# Substitutions in a minibinder against a UspA domain-containing protein

The target is a UspA domain-containing protein from Chloroflexota.

Target sequence: MRILGCLDGTNSEQIQQAIATLVNNHEAVIGLIYVIDSGPRDEIGRKRSQLLRPLRASGQQEERIEAAEIAAAQDIFYEGKRGLAGAETLQRQGRPELEIVNTAAAWNADLIVIGTRSFQHLAPAIGPKSVGHVARFVLDHAPCPVLLVRPTDHHGFPIVR

Starting binder sequence: QNKEELFIRLYELLDVFLEEADEAEKKGDKEKVKKLDKLLVKLVKLMQGGGGNPEEIEEFVEMLVEFIFDTDPSPEMFDLIVEFIEIVESQ

Computed backbone of the complex, before any changes:
Amino acid sequence: MRILGCLDGTNSEQIQQAIATLVNNHEAVIGLIYVIDSGPRDEIGRKRSQLLRPLRASGQQEERIEAAEIAAAQDIFYEGKRGLAGAETLQRQGRPELEIVNTAAAWNADLIVIGTRSFQHLAPAIGPKSVGHVARFVLDHAPCPVLLVRPTDHHGFPIVR
Amino acid sequence: QNKEELFIRLYELLDVFLEEADEAEKKGDKEKVKKLDKLLVKLVKLMQGGGGNPEEIEEFVEMLVEFIFDTDPSPEMFDLIVEFIEIVESQ
């Protein structure tokens, strides 16, 4: 059984714990994917232009950002591999929603494990809008079953209208 | 609720961190460059994680405070750090 855990930089412990629970009495091949999203760098270039700066980030500044992104990915994988000895790391760059589903297909994943966007404190833990764009896209397009992971919270139940 | 404001502050920090690192490198201050690179790693993680979860934000605030005490940040960087902390604490 090949399980693909989707790390987003804030959910490494959550994904690791979910996968560890799943494989507790079973043999599995674990892969952890993290996608370096180019969105932050694109936004920086646009904001600098709006502030009437004539130049984009220097080549040296771009290299520093890239080095920071790679180091961040290494930290994220380190956290995600705790308790998952032998997990394969799958670093990608691009749009997370596309890279996840395409990697799942190419890697022959039997299961995708992905979190919600609960890292945004304005997003509700449950109900409408509790599942972010990346997770929604993966649910709609995945080539295999998807396990959606969210924080355990029994407060606010039963749900009422 | 103030997700947009948080991202604006993160972008401002990124810009000033890059400029501060350029200046520190020109002066040959390798220790300050190393500390700024460490902050950049955490900042990039927050930006790619949609602003981060509360635990990640608190860790970053602790790193920012430590940076202020361990180094001599520019007045602009100091002001932006304080503004970021105030935004985080107001939420």
């Amino acid at each position: 059984m090949r399980i693909l855990g989707c790390l987003d930089g804030t959910n490494s412990e959550q994904i690791q714990q979910a996968i560890a629970t799943l494989v507790n009495n079973h043999e599995a091949v674990i892969g952890l994917i993290y996608v370096i999203d180019s969105g932050p760098r694109d936004e920086i270039g646009r904001k600098r232009s709006q502030l009437l700066r004539p130049l984009r980030a220097s080549g040296q500044q771009e290299e520093r950002i890239e080095a920071a992104e790679i180091a961040a990915a290494q930290d994220i994988f380190y956290e995600g591999k705790r308790g998952l000895a032998g997990a394969e790391t799958l670093q990608r760059q691009g749009r997370p929603e596309l890279e996840i589903v395409n990697t799942a297909a190419a890697w022959n994943a039997d299961l995708i494990v992905i979190g919600t966007r609960s890292f945004q404190h304005l997003a509700p833990a449950i109900g409408p809008k509790s599942v972010g764009h990346v997770a929604r896209f993966v649910l709609d397009h995945a080539p295999c079953p998807v396990l959606l992971v969210r924080p355990t919270d029994h407060h606010g139940f039963p749900i009422v209208r | 609720q103030n997700k947009e404001e948080l991202f604006i502050r993160l972008y401002e920090l990124l810009d000033v961190f890059l400029e501060e690192a350029d200046e520190a490198e020109k002066k040959g201050d390798k220790e300050k460059v190393k500390k700024l690179d460490k902050l950049l790693v955490k900042l990039v993680k927050l930006m790619q994680g949609g602003g981060g979860n509360p635990e990640e934000i608190e860790e970053f605030v602790e790193m920012l405070v430590e940076f202020i005490f361990d180094t001599d940040p520019s007045p602009e960087m100091f002001d932006l750090i304080v503004e970021f902390i105030e935004i985080v604490e107001s939420q």

All structures and outcomes here are model predictions, so experiments might show different effects on binding.

1. The starting binder is the first template, the design against which a substitution is judged. What does Ile8Phe do in its first helix, where the isoleucine only grazes the target's Lys47? Predicted binding is unchanged, and the template stays. The phenylalanine finds no lasting contact, so its extra bulk seems to add little.

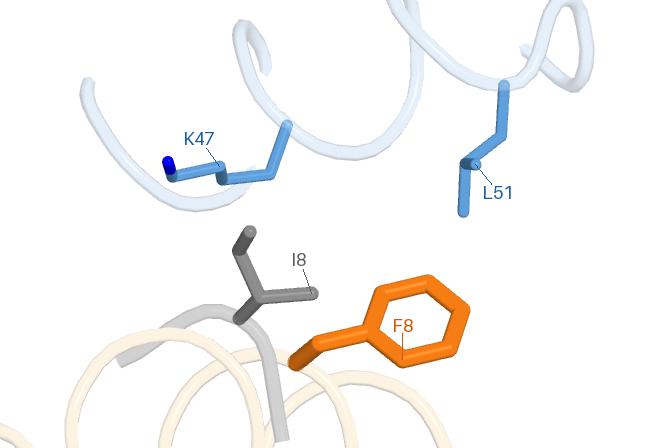
Ile8Phe near the target's Lys47 and Leu51, with the old side chain gray, the new one orange and target residues blue. Only one of the repeated predictions is pictured each time, with dashes for its possible hydrogen bonds; only those that persist from model to model count as bonds in the text.

2. Further along that helix, binder Leu18 rests against the target's Gln61, Arg64 and Ile65. How does Leu18Asn fare? It is predicted to be tolerated, though it is not adopted. The asparagine still touches Ile65 and hydrogen-bonds to the backbone of Gln61, which may offset the lost nonpolar contact.

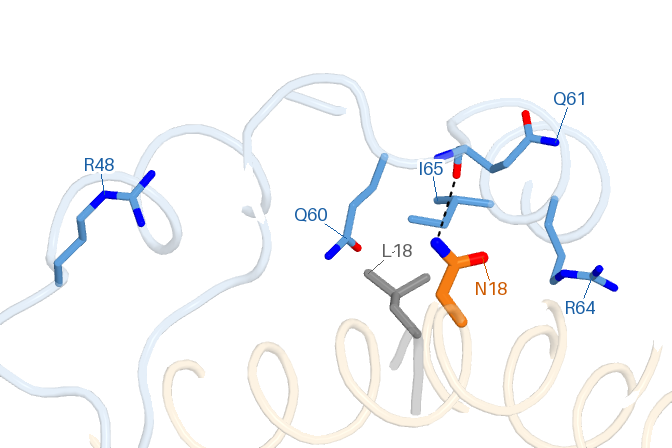
Leu18Asn with the target's Gln61, Arg64 and Ile65.

3. In the binder's second helix, Leu40 lies against the target's Arg64. What follows from Leu40Lys? Computed binding goes down, so leucine stays. The lysine holds no steady contact, the binder shifts, and its Ala21 also leaves Arg64. A positive charge probably makes a poor neighbor for this arginine.

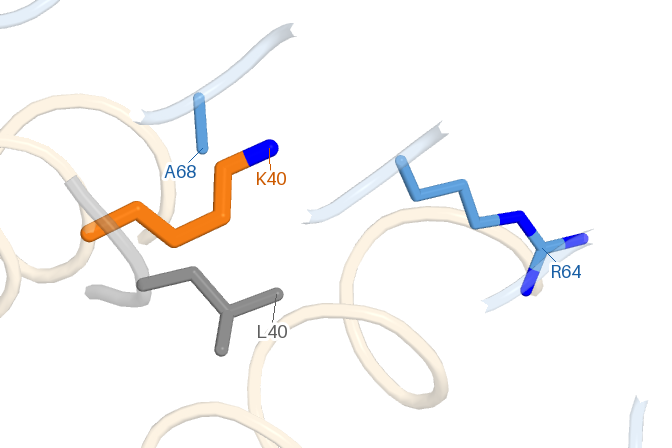
Leu40Lys beside the target's Arg64 and Ala68.

4. Binder Lys45, also in the second helix, packs against the target's Ala72 and Ile76. What is the effect of Lys45Asp? Predicted binding is sharply reduced, and the substitution is dropped. The variant cannot be placed reliably on the target, so any explanation is tentative. Aspartate lacks lysine's long carbon chain and may be repelled by the target's nearby Asp75.

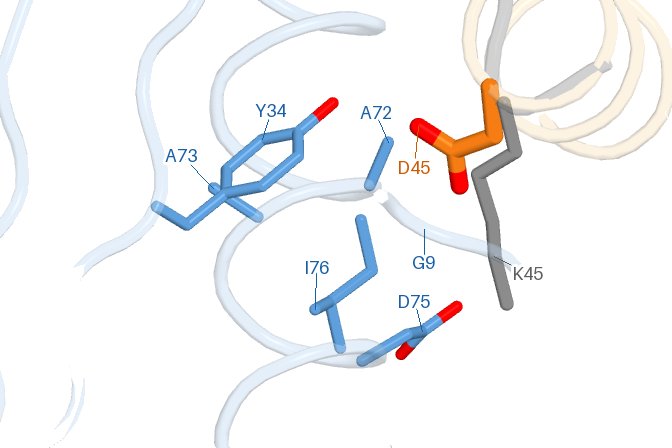
Lys45Asp laid onto the template's pose, near the target's Ala72, Asp75 and Ile76.

5. One turn earlier, binder Val41 sits on the target's Ala68, Ala71 and Ala72. How does Val41Leu compare? It ranks lower and is set aside. The leucine keeps Ala71 and Ala72 but loses Ala68, while binder Lys45 comes away from the target's Ile76. Alanines let helices approach closely, and a longer side chain may disturb that fit.

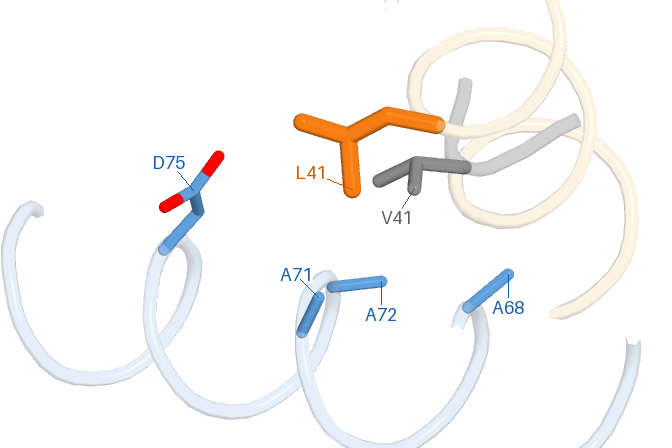
Val41Leu against the target's Ala68, Ala71 and Ala72.

6. Tyr11, in the binder's first helix, covers the target's Glu43, Ile44 and Lys47. What happens with Tyr11Gln? The substitution is predicted to be severely damaging, and tyrosine is retained. No dependable binding arrangement emerges. Glutamine presumably cannot supply the broad packing surface of tyrosine's side chain.

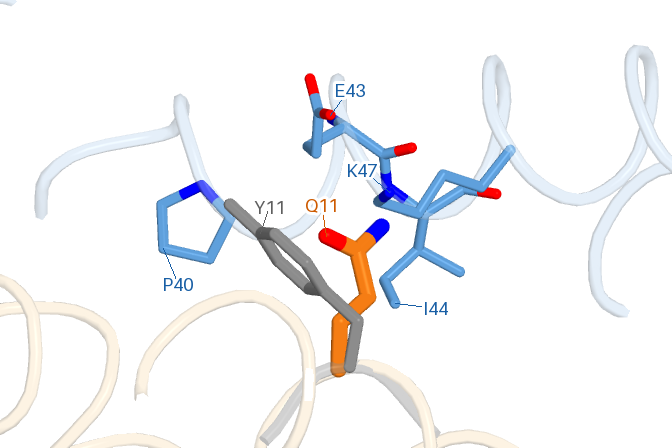
Tyr11Gln laid onto the template's pose, near the target's Glu43, Ile44 and Lys47.

7. What does Lys45Tyr do at the binder position facing the target's Ala72 and Ile76? Computed binding goes down, and lysine stays. The tyrosine touches Ile76 and packs against the target's Gly9, hydrogen-bonding to its backbone, but it gives up Ala72. Considered alongside the aspartate, this suggests that the site prefers lysine's flexible chain, its charge, or both.

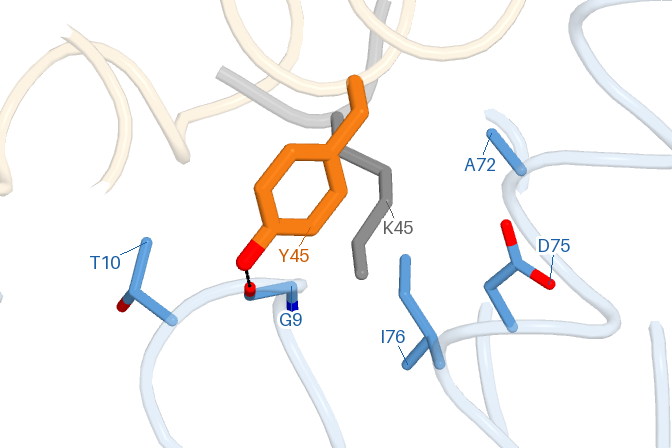
Lys45Tyr among the target's Gly9, Ala72 and Ile76.

8. Asn53, in a binder loop, touches the target's Thr10 and hydrogen-bonds to its backbone. Where does Asn53Met rank? It comes out about level with the template and is not kept. The methionine packs against the target's Phe119 instead, apparently trading a polar contact for a nonpolar one of similar worth.

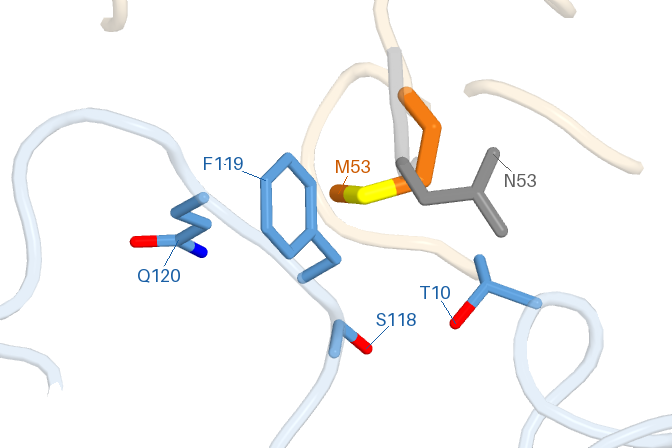
Asn53Met with the target's Thr10 and Phe119.

9. How does Leu40Met affect a binder whose leucine leans on the target's Arg64? Predicted binding is essentially unchanged, so the template stands. Methionine preserves the contact, probably because it is also uncharged and long enough to lie along the arginine's carbon chain.

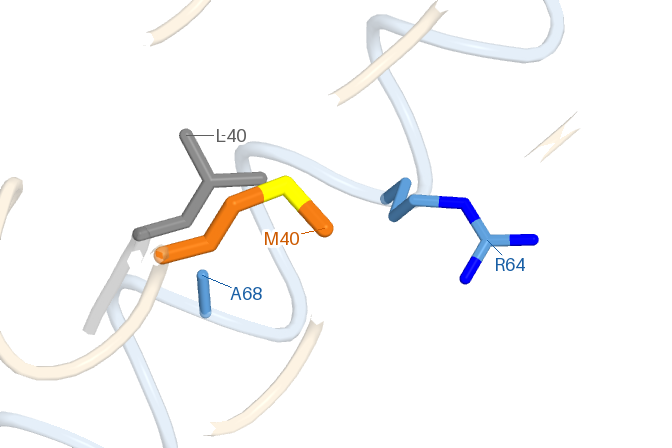
Leu40Met beside the target's Arg64 and Ala68.

10. Gln1, at the binder's tip, has no persistent contact with the target. What comes of Gln1Ile? Computed binding holds steady, and the substitution is not taken up. The isoleucine makes no lasting contact either, as might be expected so far from the interface.

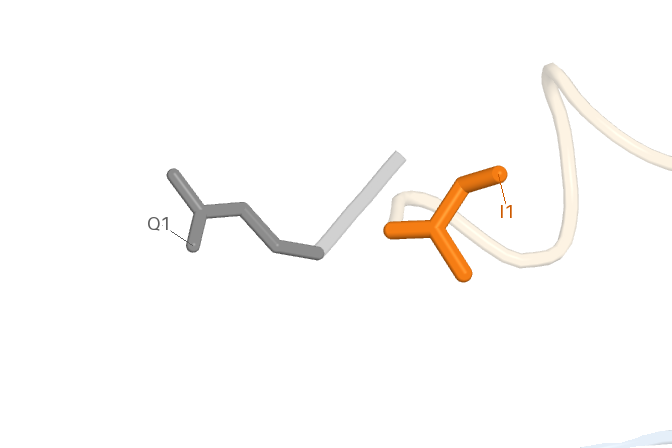
Gln1Ile with the old binder laid onto the new pose and no target residue close enough to draw.

11. What is the result of Leu18Ser, which shortens the binder side chain touching the target's Gln61, Arg64 and Ile65? It is predicted to be tolerated, and the template stays. Serine touches Gln61 and Arg64 but not Ile65. Leucine thus seems dispensable, although the binder adopts a different pose, which makes this weaker evidence about the original site.

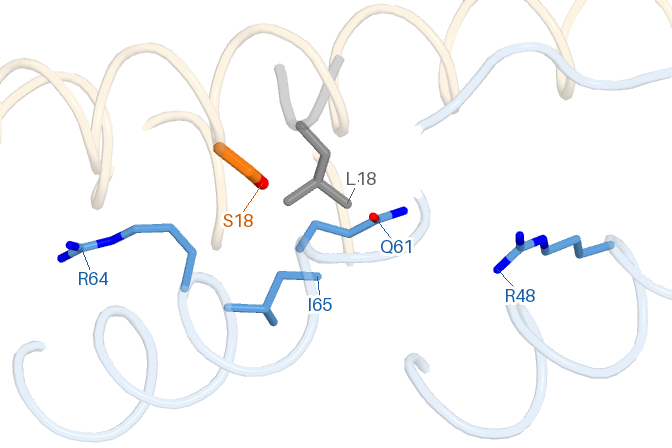
Leu18Ser with the target's Gln61, Arg64 and Ile65.

12. Val44, in the binder's second helix, nestles against the target's Ala68 and Glu69. How does Val44Arg turn out? It ranks far lower and is discarded. The variant has no trustworthy modelled position on the target. Although arginine could in principle pair with Glu69, it is probably too large for this snug space, and the target's positive Arg41 lies nearby.

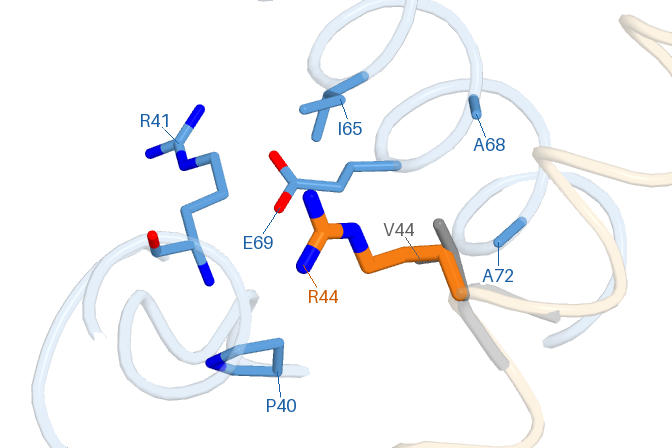
Val44Arg laid onto the template's pose, near the target's Arg41, Ala68 and Glu69.

13. Asp15, in the binder's first helix, packs against the target's Arg48 and forms salt bridges with it and Arg53. What does Asp15Glu bring? Predicted binding is improved, and this variant becomes the template. The glutamate pairs with Arg48 alone. Binder Glu12 now also bridges to that arginine, and binder Tyr11 gains contact with the target's Arg41 and Gly45. The extra methylene may let the helix settle more favorably while keeping its charge pairing.

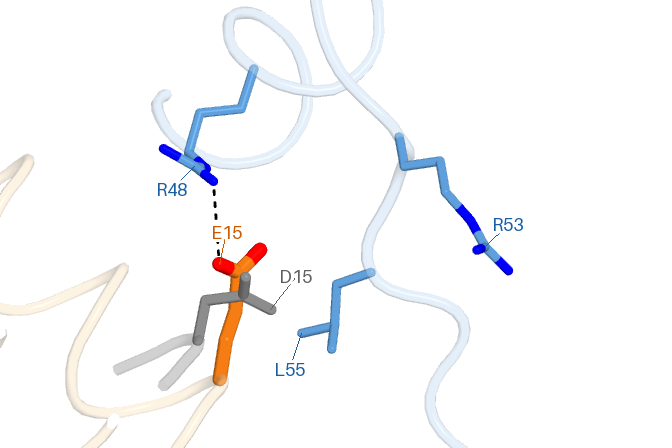
Asp15Glu near the target's Arg48 and Arg53.

14. Binder Tyr11 now lies against the target's Arg41, Ile44, Gly45 and Arg48. What happens when Tyr11Phe removes its hydroxyl? Computed binding falls steeply, so tyrosine stays. The binder shifts, the ring rests on the target's Arg48 and Leu55, and binder Glu12 and Glu15 lose their salt bridges to Arg48. With glutamine also disfavored, ring and hydroxyl both appear to matter, though the contacts do not reveal the hydroxyl's role.

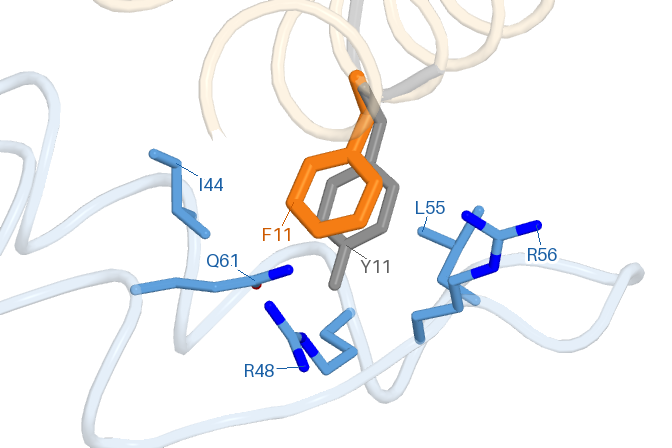
Tyr11Phe with the old binder laid onto the new pose, near the target's Ile44, Arg48 and Leu55.

15. Gly50, in the binder loop after the second helix, makes a backbone-to-backbone hydrogen bond with the target's Gln120. How does Gly50Tyr fare? It is predicted to be advantageous and joins the template. That bond is lost, but the ring packs against the target's Pro40. Binder Gln48 also gains contact with the target's Asp37 and a hydrogen bond to the Val35 backbone, while binder Lys45 reaches the target's Gly9. Aromatic rings pack well on proline, which may help anchor this loop.

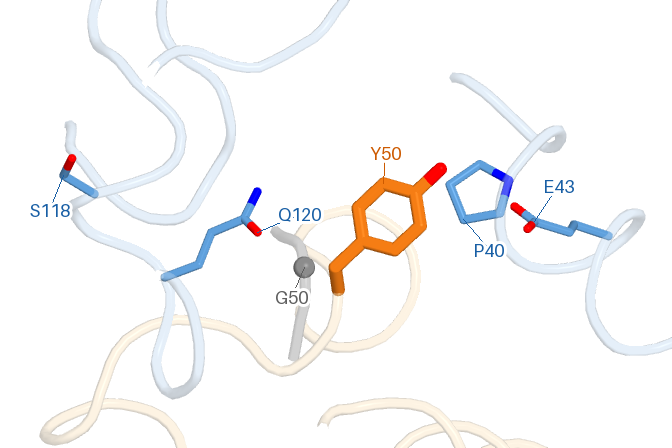
Gly50Tyr with the target's Pro40 and Gln120.

16. Binder Leu40 still touches the target's Arg64. What does Leu40Arg do in this template? Predicted binding is greatly reduced, and the substitution is left behind. The new arginine finds no stable partner, the binder moves, and its Tyr11 loses the target's Gly45 and Arg48. As with lysine, repulsion from Arg64 is a plausible cause.

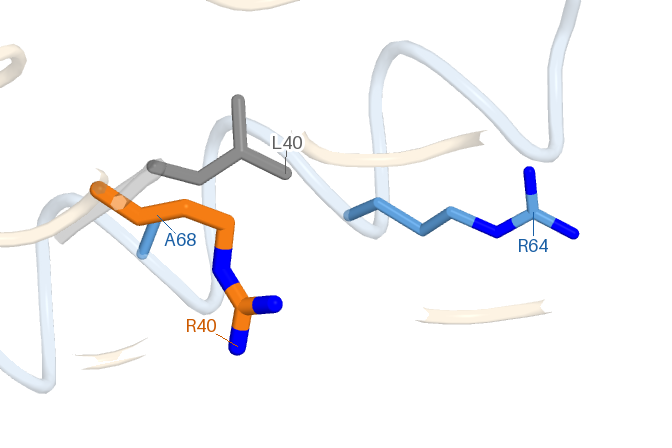
Leu40Arg beside the target's Arg64 and Ala68.

17. And how does Leu40Thr, which puts a small polar residue opposite the target's Arg64, compare? The variant ranks lower, so leucine remains. Threonine touches the target's Ala68 instead of Arg64. Avoiding positive charge seems insufficient, since among the residues tried only leucine and methionine keep the packing on that arginine.

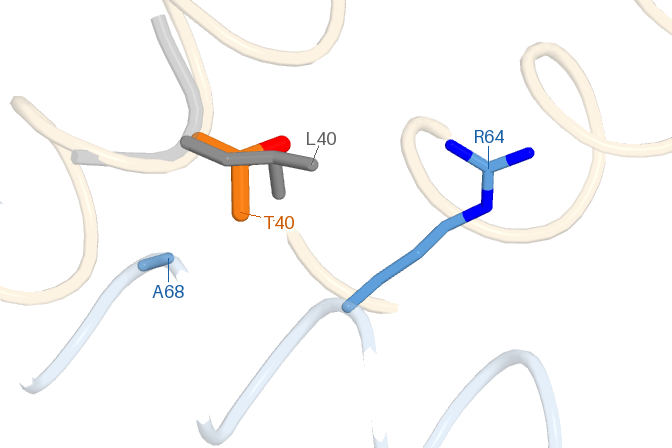
Leu40Thr near the target's Arg64 and Ala68.

18. Phe7, in the binder's first helix, packs against the target's Pro40 and Ile44. What follows from Phe7Met? Computed binding goes up, and the substitution is carried forward. Methionine touches the same residues. Elsewhere, binder Lys45 gains a hydrogen bond to the target's Gly9 backbone and loses a salt bridge with Glu79. A flexible chain may fit this nonpolar patch better than a rigid ring, but the contacts alone do not explain the gain.

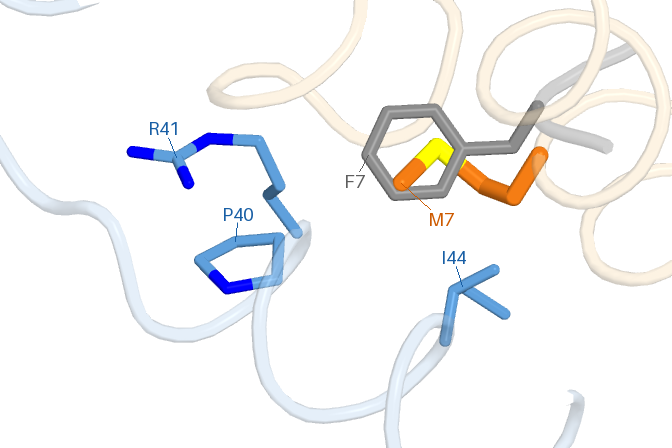
Phe7Met against the target's Pro40 and Ile44.

The best design overall carries Phe7Met + Asp15Glu + Gly50Tyr. It ranks far higher than the starting binder, and its interface is predicted with confidence.

Final binder sequence: QNKEELMIRLYELLEVFLEEADEAEKKGDKEKVKKLDKLLVKLVKLMQGYGGNPEEIEEFVEMLVEFIFDTDPSPEMFDLIVEFIEIVESQ

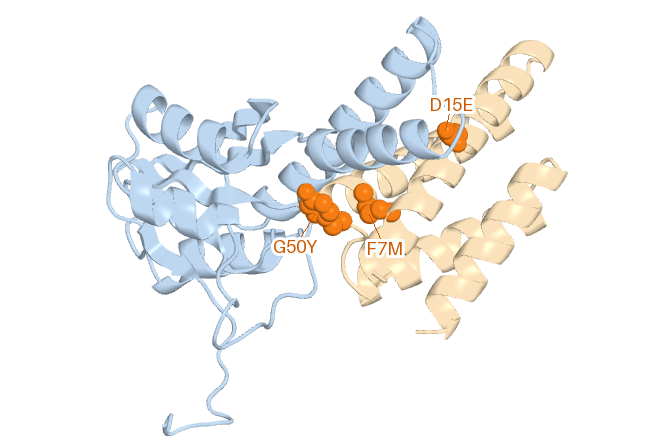
The whole final complex, with the target pale blue, the binder pale orange and the side chains that differ from the start as orange spheres.

For this target, the predictions favor a binder whose first helix sets tyrosine at position 11 against the target's Arg41, Ile44, Gly45 and Arg48. They also favor methionine at binder position 7 and tyrosine at 50 around the target's Pro40, and glutamate at 15 paired with its Arg48. Binder Glu12, Glu25 and Asp37 supply further modelled salt bridges to target arginines, and binder Gln48 hydrogen-bonds to the target's Tyr34 and nearby backbone, though none of these was varied.

On the binder's second helix, the predictions favor compact valines at 41 and 44 against the target's alanine-rich surface, leucine or methionine at 40 beside its Arg64, and lysine at 45 against its Ile76 and Gly9. Binder positions 1, 8, 18 and 53 tolerate the substitutions tried. The predictions argue against a positive or short polar side chain at binder position 40, added bulk at 41 or 44, aspartate or tyrosine at 45, and the loss of either ring or hydroxyl at 11.